Researcher: The surface this binder covers on BrxF, a P-loop-containing protein of the BREX-3 system from Bacteroidota, spans helices and loops, with greasy side chains among polar and charged ones.

The target sequence is: MSTYSIQDIIQSTDRYKLYTLMCSQDELVDCISWLHAKKIHSINVGKELAAFIDGLDDFSYLNIDVFDYAKKLLDKHKAKINNTGNDLVAVYNLGILLEPALELNAAQLLKEFSKTAALIVIWENQSDIPDRLHWSTQQNNIFLDFTETPLKKLQYAI

The starting minibinder, 67 residues long, is: MTFEEVKEKVVRLLEENGELELAERIKKYEEGELPGLTQMKAAVNELDPLSKLRVEIDELLEEYRSQ

The two are predicted to dock like this:
């Protein structure tokens, strides 16, 4: 029901500016390209975290370090379109944030970020229950839970 | 299945699919409290999240973790 355009996102005054872009397996590159053409950076979060974790000497504070890095990553890449309205950034490949060893509340991290900038979650897996983003390679009880802050659907233009 | 056995399976899958640099990196991970499995799970995020190779490795690592 709630379908939004990029212009709606730029102008949004919602407290939580949290959106989803549903992409089939064959559409991910097209979705990323579409966003890039609109000057919206798409962060491959898992790939960035792989590089970050590979560089760590000490894993005693892994959850804190990953949390802080993820926030810095989002802040680094958010940007306004034509210097107006909300900052925007997109993310994909989020499964690593749900790893139990990281002890992260990934949904809350993303929700808190969305107060200050518009966040577009590119959902590259088609096996969704509404407002719960789940990767089929993970246990059924492991998902990003947005039921208290429902995701707003971004209209993908052909 | 032991940590060394799952690591060997992951390395073999990577090598068979031409991911030689990633395979060499993973060979160096050691079972310890949290780091080796966590390192492998993180490292494979360099692969396309939708590729057959990535999905197969994710499933293998999750099977190991949940045993």
């Amino acid at each position: 029901m709630s379908t939004y355009s990029i212009q709606d996102i730029i102008q949004s005054t919602d407290r939580y500016k949290l959106y989803t872009l549903m992409c089939s397996q064959d559409e991910l590159v097209d979705c990323i390209s579409w966003l890039h053409a609109k000057k919206i950076h798409s962060i491959n979060v898992g790939k960035e975290l792989a590089a970050f974790i590979d560089g760590l000497d000490d894993f005693s504070y892994l959850n804190i370090d990953v949390f802080d890095y993820a926030k810095k990553l989002l802040d680094k890449h958010k940007a306004k379109i034509n210097n107006t309205g909300n900052d925007l950034v997109a993310v994909y490949n989020l499964g690593i944030l749900l790893e139990p060893a990281l002890e992260l509340n990934a949904a809350q991290l993303l929700k808190e970020f969305s107060k200050t900038a518009a966040l577009i979650v590119i959902w590259e897996n088609q096996s969704d229950i509404p407002d719960r983003l789940h990767w089929s390679t993970q246990q059924n009880n492991i998902f990003l839970d947005f039921t208290e802050t429902p995701l707003k659907k971004l209209q993908y233009a052909i | 299945m032991t940590f060394e056995e799952v690591k060997e399976k992951v390395v073999r899958l990577l090598e068979e699919n031409g991911e030689l640099e990633l395979a060499e990196r993973i060979k160096k991970y050691e079972e310890g409290e949290l780091p080796g499995l966590t390192q492998m799970k993180a490292a494979v995020n360099e692969l396309d999240p939708l590729s057959k190779l990535r999905v197969e490795i994710d499933e293998l690592l999750e099977e190991y973790r949940s045993q």

Modeller: The structures and binding changes we discuss are calculated, and it would take experiments to confirm them. Each design is compared with its parent, the best design so far.

Researcher: Binder loop residue P49 rests against target N93. What does P49->F do?

Modeller: It is predicted to be tolerated, with no gain, so the parent stays. The ring also reaches target L28 and Y92, but binder N45 loses its backbone hydrogen bond to target N93, which may offset the added packing.

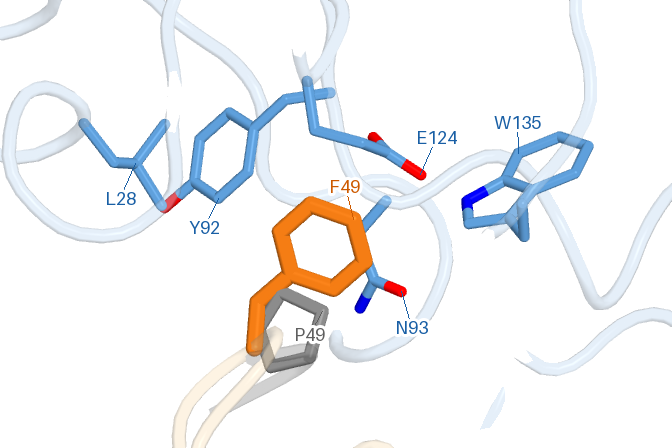
P49->F is shown with the old side chain gray, the new one orange, and target residues including L28, Y92 and N93 blue. These views use one predicted model apiece and draw its polar contacts as dashes; some don't hold up in repeat predictions, and the text doesn't count them.

Researcher: Next door, binder L50 touches target Q25 and E124, and its backbone hydrogen-bonds to Q25. What about L50->N?

Modeller: Predicted binding is essentially unchanged. Asparagine leaves E124 but hydrogen-bonds to the Q25 backbone, while binder R65 gains contacts with target E99 and P100. These changes may balance out.

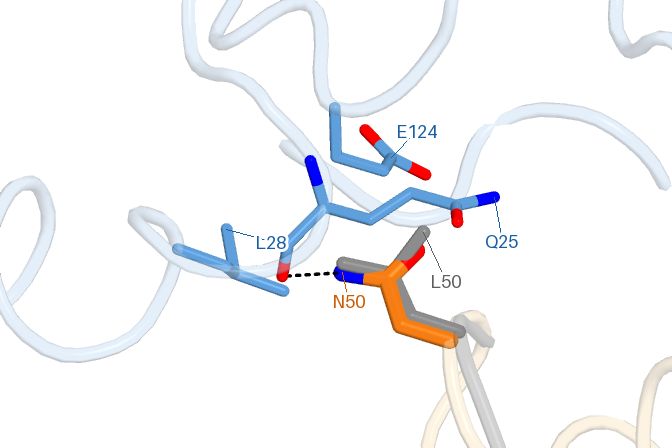
L50->N is shown beside target Q25, L28 and E124.

Researcher: Take R25->E in helix 2 with V55->A and E59->I in helix 4. Originally, R25 grazes target D54, V55 grazes target T137, and E59 lies against T137.

Modeller: Together they are predicted to impair binding severely. The T137 contacts persist, but binder E25 puts a negative charge near target D54. Repulsion is plausible, though this design cannot separate the mutations.

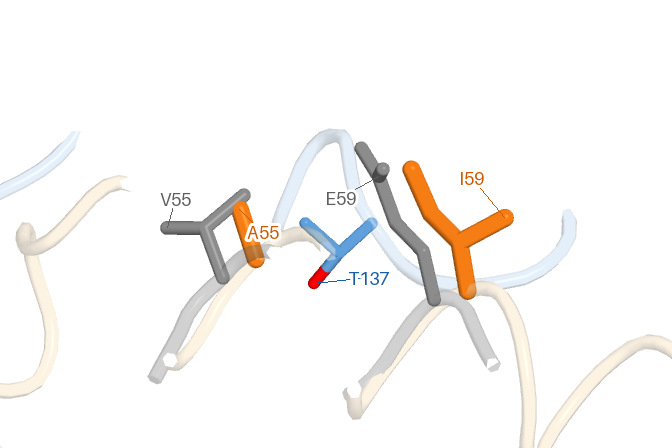
E59->I and V55->A are shown with target T137.

Researcher: And R25->A alone, removing the side chain that brushes target D54?

Modeller: That is predicted to be damaging. Alanine makes no lasting contact, and other contacts rearrange. A positive charge near D54 may help even without close packing.

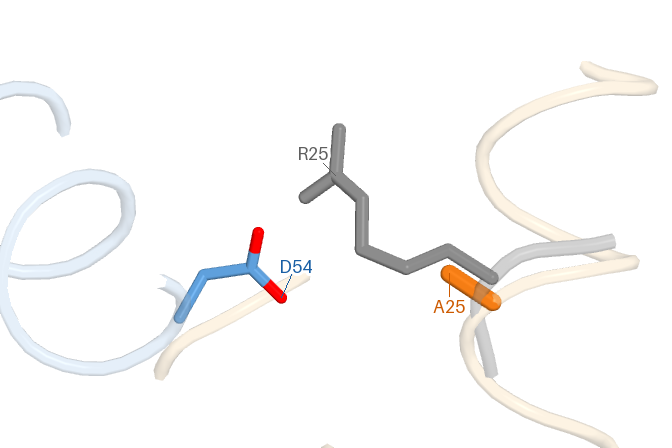
R25->A is shown near target D54.

Researcher: In binder helix 3, N45 sits against target G46 and I96, with a backbone hydrogen bond to N93. How does N45->L fare?

Modeller: It is predicted to be highly damaging. The binder can no longer be placed reliably, so its contacts are unknown. Perhaps this site needs a polar side chain beside the target's backbone.

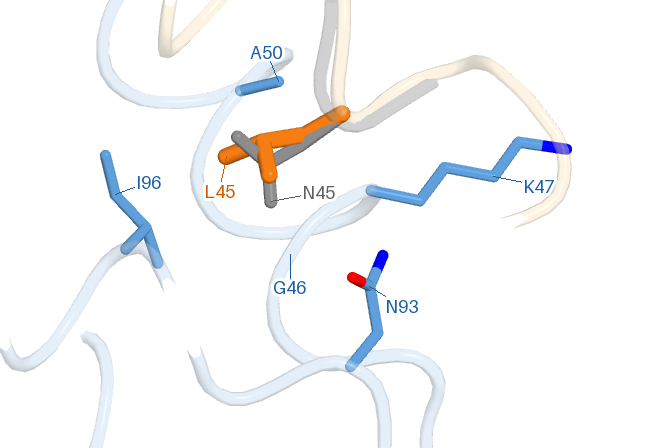
N45->L is shown with target G46, N93 and I96.

Researcher: Binder E62, in helix 4, only skims target T137 and Q139. What happens with E62->M?

Modeller: The mutation is predicted to be tolerated, without displacing the parent. Methionine lies along target T137, Q138 and Q139, but binder E59 loses T137, possibly cancelling the benefit.

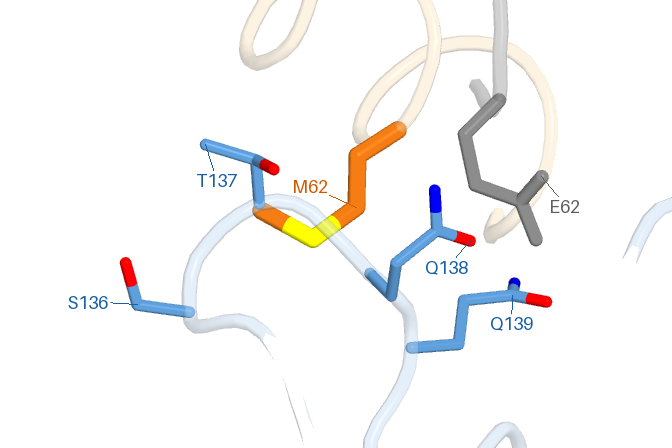
E62->M is shown alongside target T137, Q138 and Q139.

Researcher: Back at binder L50, which contacts target Q25 and E124, what does L50->M do?

Modeller: It leaves predicted binding about level. Methionine adds target L28 but gives up the backbone hydrogen bond to Q25. Since asparagine also fits, this position seems permissive.

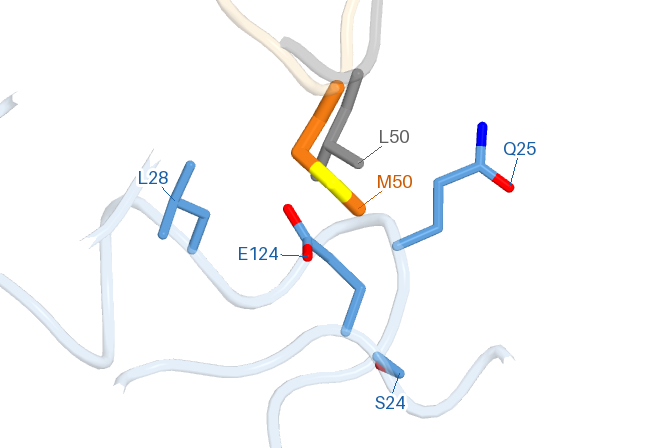
L50->M is shown with target Q25, L28 and E124.

Researcher: E46->Q removes a charge in helix 3, where the glutamate lightly touches target K47 and A50. Does it matter?

Modeller: It is predicted to be neutral. Glutamine touches both just as lightly, suggesting that attraction to K47 contributes little.

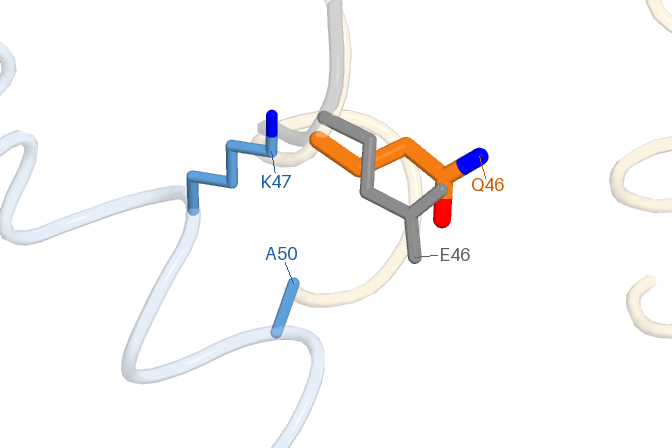
E46->Q is shown near target K47 and A50.

Researcher: Binder P35, also in helix 3, leans on target F59. What about P35->Q?

Modeller: This is predicted to improve binding, and the design becomes the parent. Glutamine still meets F59. Farther away, binder E62 gains a hydrogen bond to the target Q139 backbone, and binder R65 reaches target P100. Replacing a rigid proline may let the binder settle differently, since the local contact alone explains little.

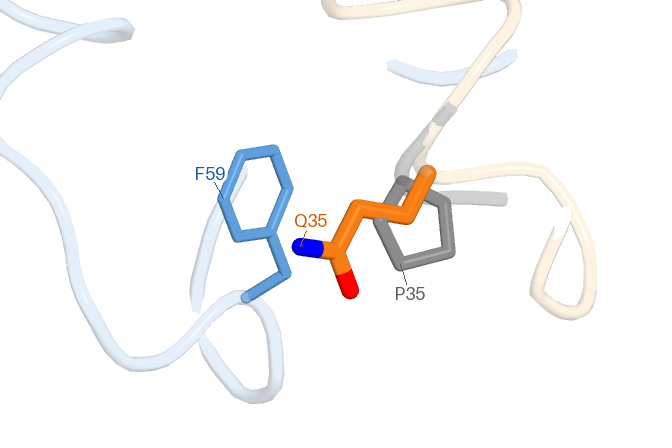
P35->Q is shown beside target F59.

Researcher: Consider A42->R, E62->Q and R65->L together. A42, in helix 3, touches target I53. In helix 4, E62 contacts target Q138 and Q139 near acidic E99, and R65 touches target P100.

Modeller: The combination is predicted to be very damaging, and no dependable bound arrangement emerges. Arginine may be too large and charged to sit against I53, but either helix 4 mutation could contribute.

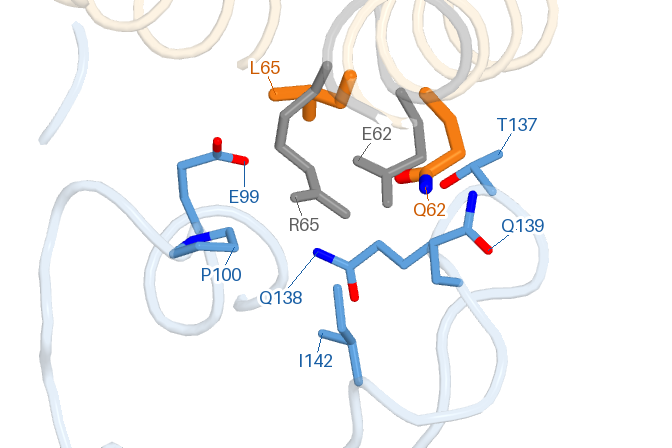
E62->Q and R65->L are overlaid on the parent's pose near target E99, P100, Q138 and Q139.

Researcher: Binder loop residue Y29 just reaches target D54. How about Y29->W?

Modeller: It is predicted to impair binding greatly. Tryptophan holds no consistent target contact. Its bulk or the missing hydroxyl may matter, but the contacts do not account for so large an effect.

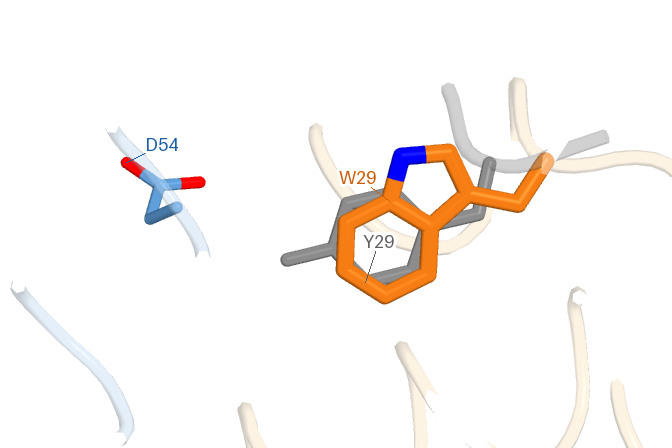
Y29->W is shown with target D54.

Researcher: At the end of binder helix 4, S66 touches and hydrogen-bonds to target Q139. What follows from S66->E?

Modeller: That mutation is predicted to be damaging. Glutamate keeps both interactions, but binder E62 loses its packing with target Q138 and its bond to Q139. Two acids a helical turn apart may repel each other.

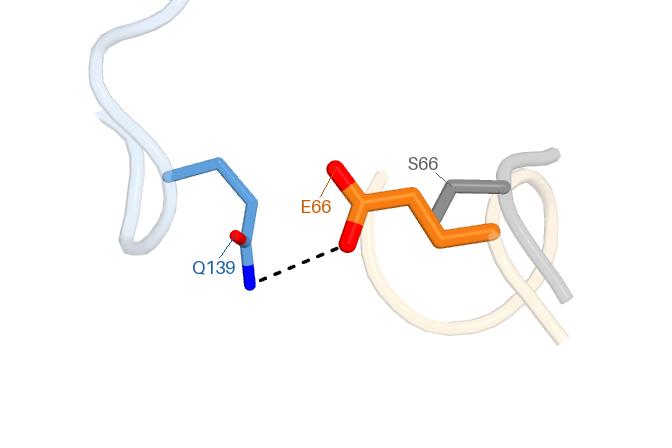
S66->E is shown beside target Q139.

Researcher: What about L13->I, K41->M and E62->M? L13, in helix 1, has no stable target contact. K41, in helix 3, forms a salt bridge with target E99, and E62 bonds to the target Q139 backbone.

Modeller: This design is predicted to impair binding. I13 stays off the interface. Both methionines pack against the target, but the salt bridge and hydrogen bond disappear, although binder R65 now pairs with E99. Since E62->M is tolerated in the earlier parent, losing the lysine is a suspect, though an unproven one.

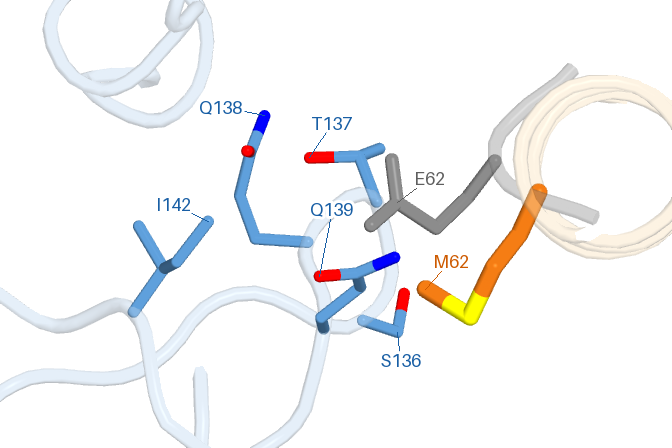
E62->M is shown with target T137, Q138, Q139 and I142.

Researcher: Suppose helix 3 takes K41->Y, A42->L and A43->N. The old residues respectively pair with target E99, touch I53 and graze A50.

Modeller: These are predicted to be strongly damaging together. Tyrosine touches target E99 without a salt bridge, leucine adds I96, and asparagine skims A50 and D54. Binder Q35 also leaves target F59. Added bulk may shift the helix, compounding the lost charge pair.

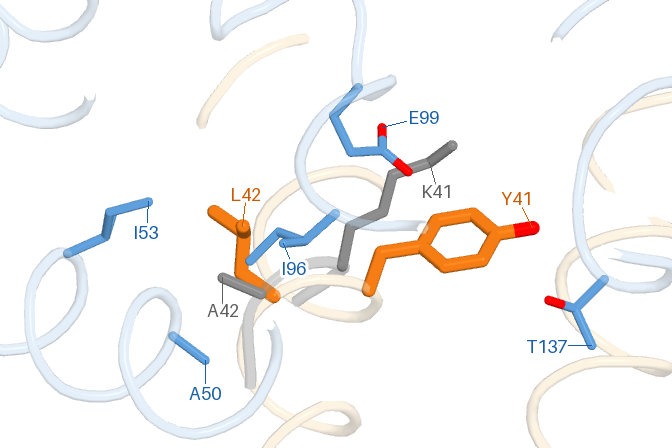
K41->Y and A42->L are shown with target I53, I96 and E99.

Researcher: E62->D shortens the binder side chain that reaches target Q138 and Q139. What is the result?

Modeller: It is predicted to impair binding. Aspartate keeps Q138 and remains near negatively charged target E99, but loses Q139. It seems to retain the repulsion without the reach that glutamate and methionine share.

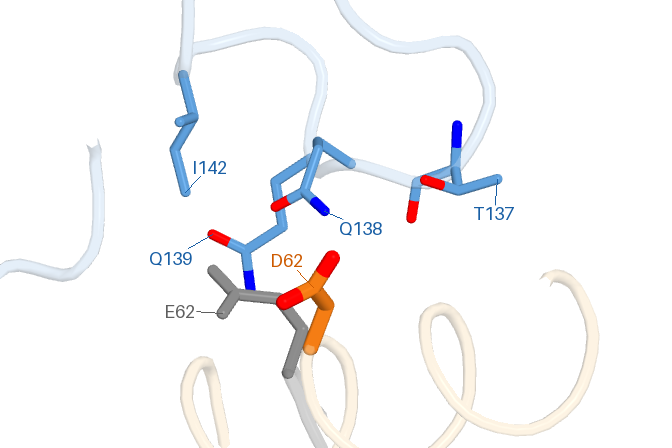
E62->D is shown near target T137, Q138 and Q139.

Researcher: Now take Q39->K, D48->F and R54->M. Q39, in helix 3, touches target F59, loop residue D48 has no regular partner, and R54, in helix 4, hydrogen-bonds to target N93.

Modeller: The set is predicted to be advantageous and is carried forward. Lysine lies against target I53, D54 and F59 and hydrogen-bonds to the backbones of D54 and L56. Phenylalanine covers target Q25, L28 and V29, while methionine loses the N93 bond. Satisfying backbone carbonyls and burying a greasy patch could both help, but no mutation can be credited alone.

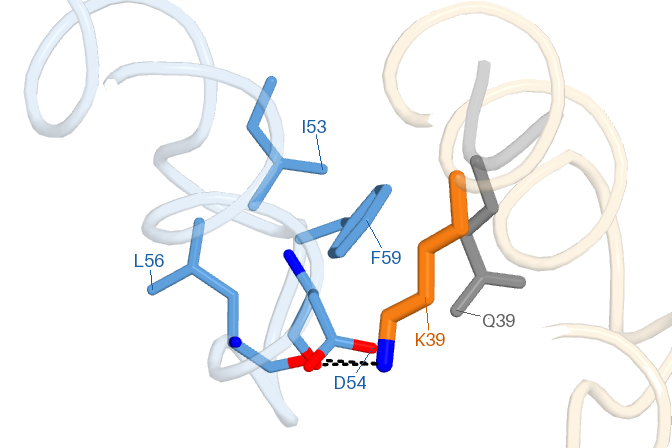
Q39->K is shown with target I53, D54, L56 and F59.

Researcher: Binder N45 still contacts target G46, I96 and N93. What does N45->H do?

Modeller: It is predicted to be tolerated, and the parent stays. Histidine keeps those contacts, adds target G95 and W135, and hydrogen-bonds to E99 and the I96 backbone, while binder F48 loses target V29. Polarity may explain why it fits where leucine does not, though the extra contacts bring no clear gain.

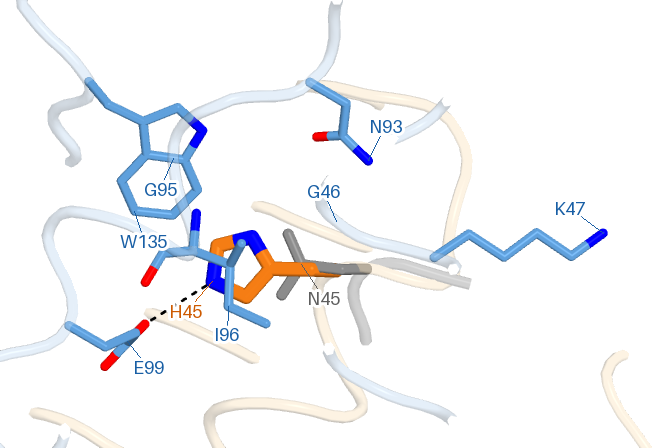
N45->H is shown among target G46, G95, I96, E99 and W135.

Researcher: And Q35->N, F48->W and L50->F? In this parent, Q35 touches target F59, F48 covers target Q25, L28 and V29, and L50 meets target E124, N125 and W135.

Modeller: That combination is predicted to be damaging. Asparagine keeps target F59, tryptophan loses Q25, and the new phenylalanine adds Q25 and S136. Two enlarged residues may crowd the loop, though shortening position 35 could also matter.

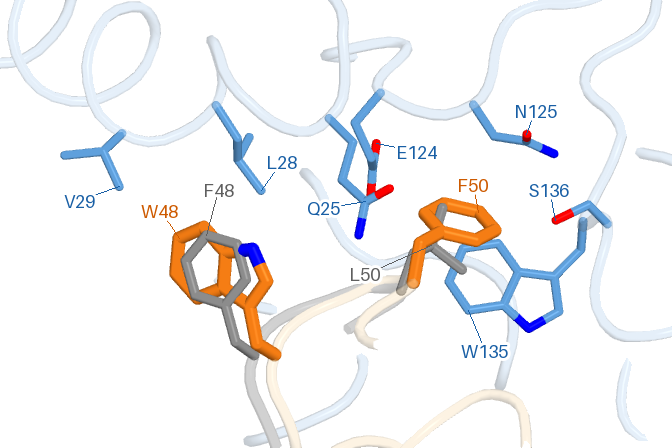
L50->F and F48->W are shown with target Q25, L28, V29, E124 and W135.

Researcher: Which design is best overall?

Modeller: The one carrying P35->Q, Q39->K, D48->F and R54->M. These are predicted to improve binding greatly over the start, with a confidently modelled interface.

Its sequence is: MTFEEVKEKVVRLLEENGELELAERIKKYEEGELQGLTKMKAAVNELFPLSKLMVEIDELLEEYRSQ

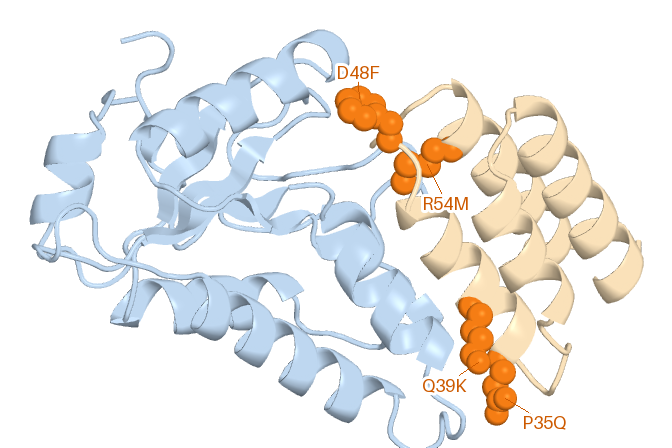
The whole final complex shows the target in pale blue and the binder in pale orange, with side chains that differ from the start as orange spheres.

Researcher: So what does this target want from a binder?

Modeller: The predictions favor a closely fitting helix 3. That means glutamine at 35 against target F59, lysine at 39 reaching the target backbone, lysine at 41 pairing with target E99, a small residue at 42, and polar asparagine or histidine at 45. In the following loop, they favor phenylalanine at 48 over target L28 and V29, while 49 and 50 allow some variety. The preferences at 39, 41, 42 and 48 are less certain because they come from combined mutations.

Around that core, the predictions favor keeping binder R25 and Y29, which in the final model form a salt bridge and a hydrogen bond with target D54, and a long side chain at 62. They argue against leucine at 45, tryptophan at 29 and glutamate at 66, and more tentatively against an acid at 25 or added bulk at 41 through 43.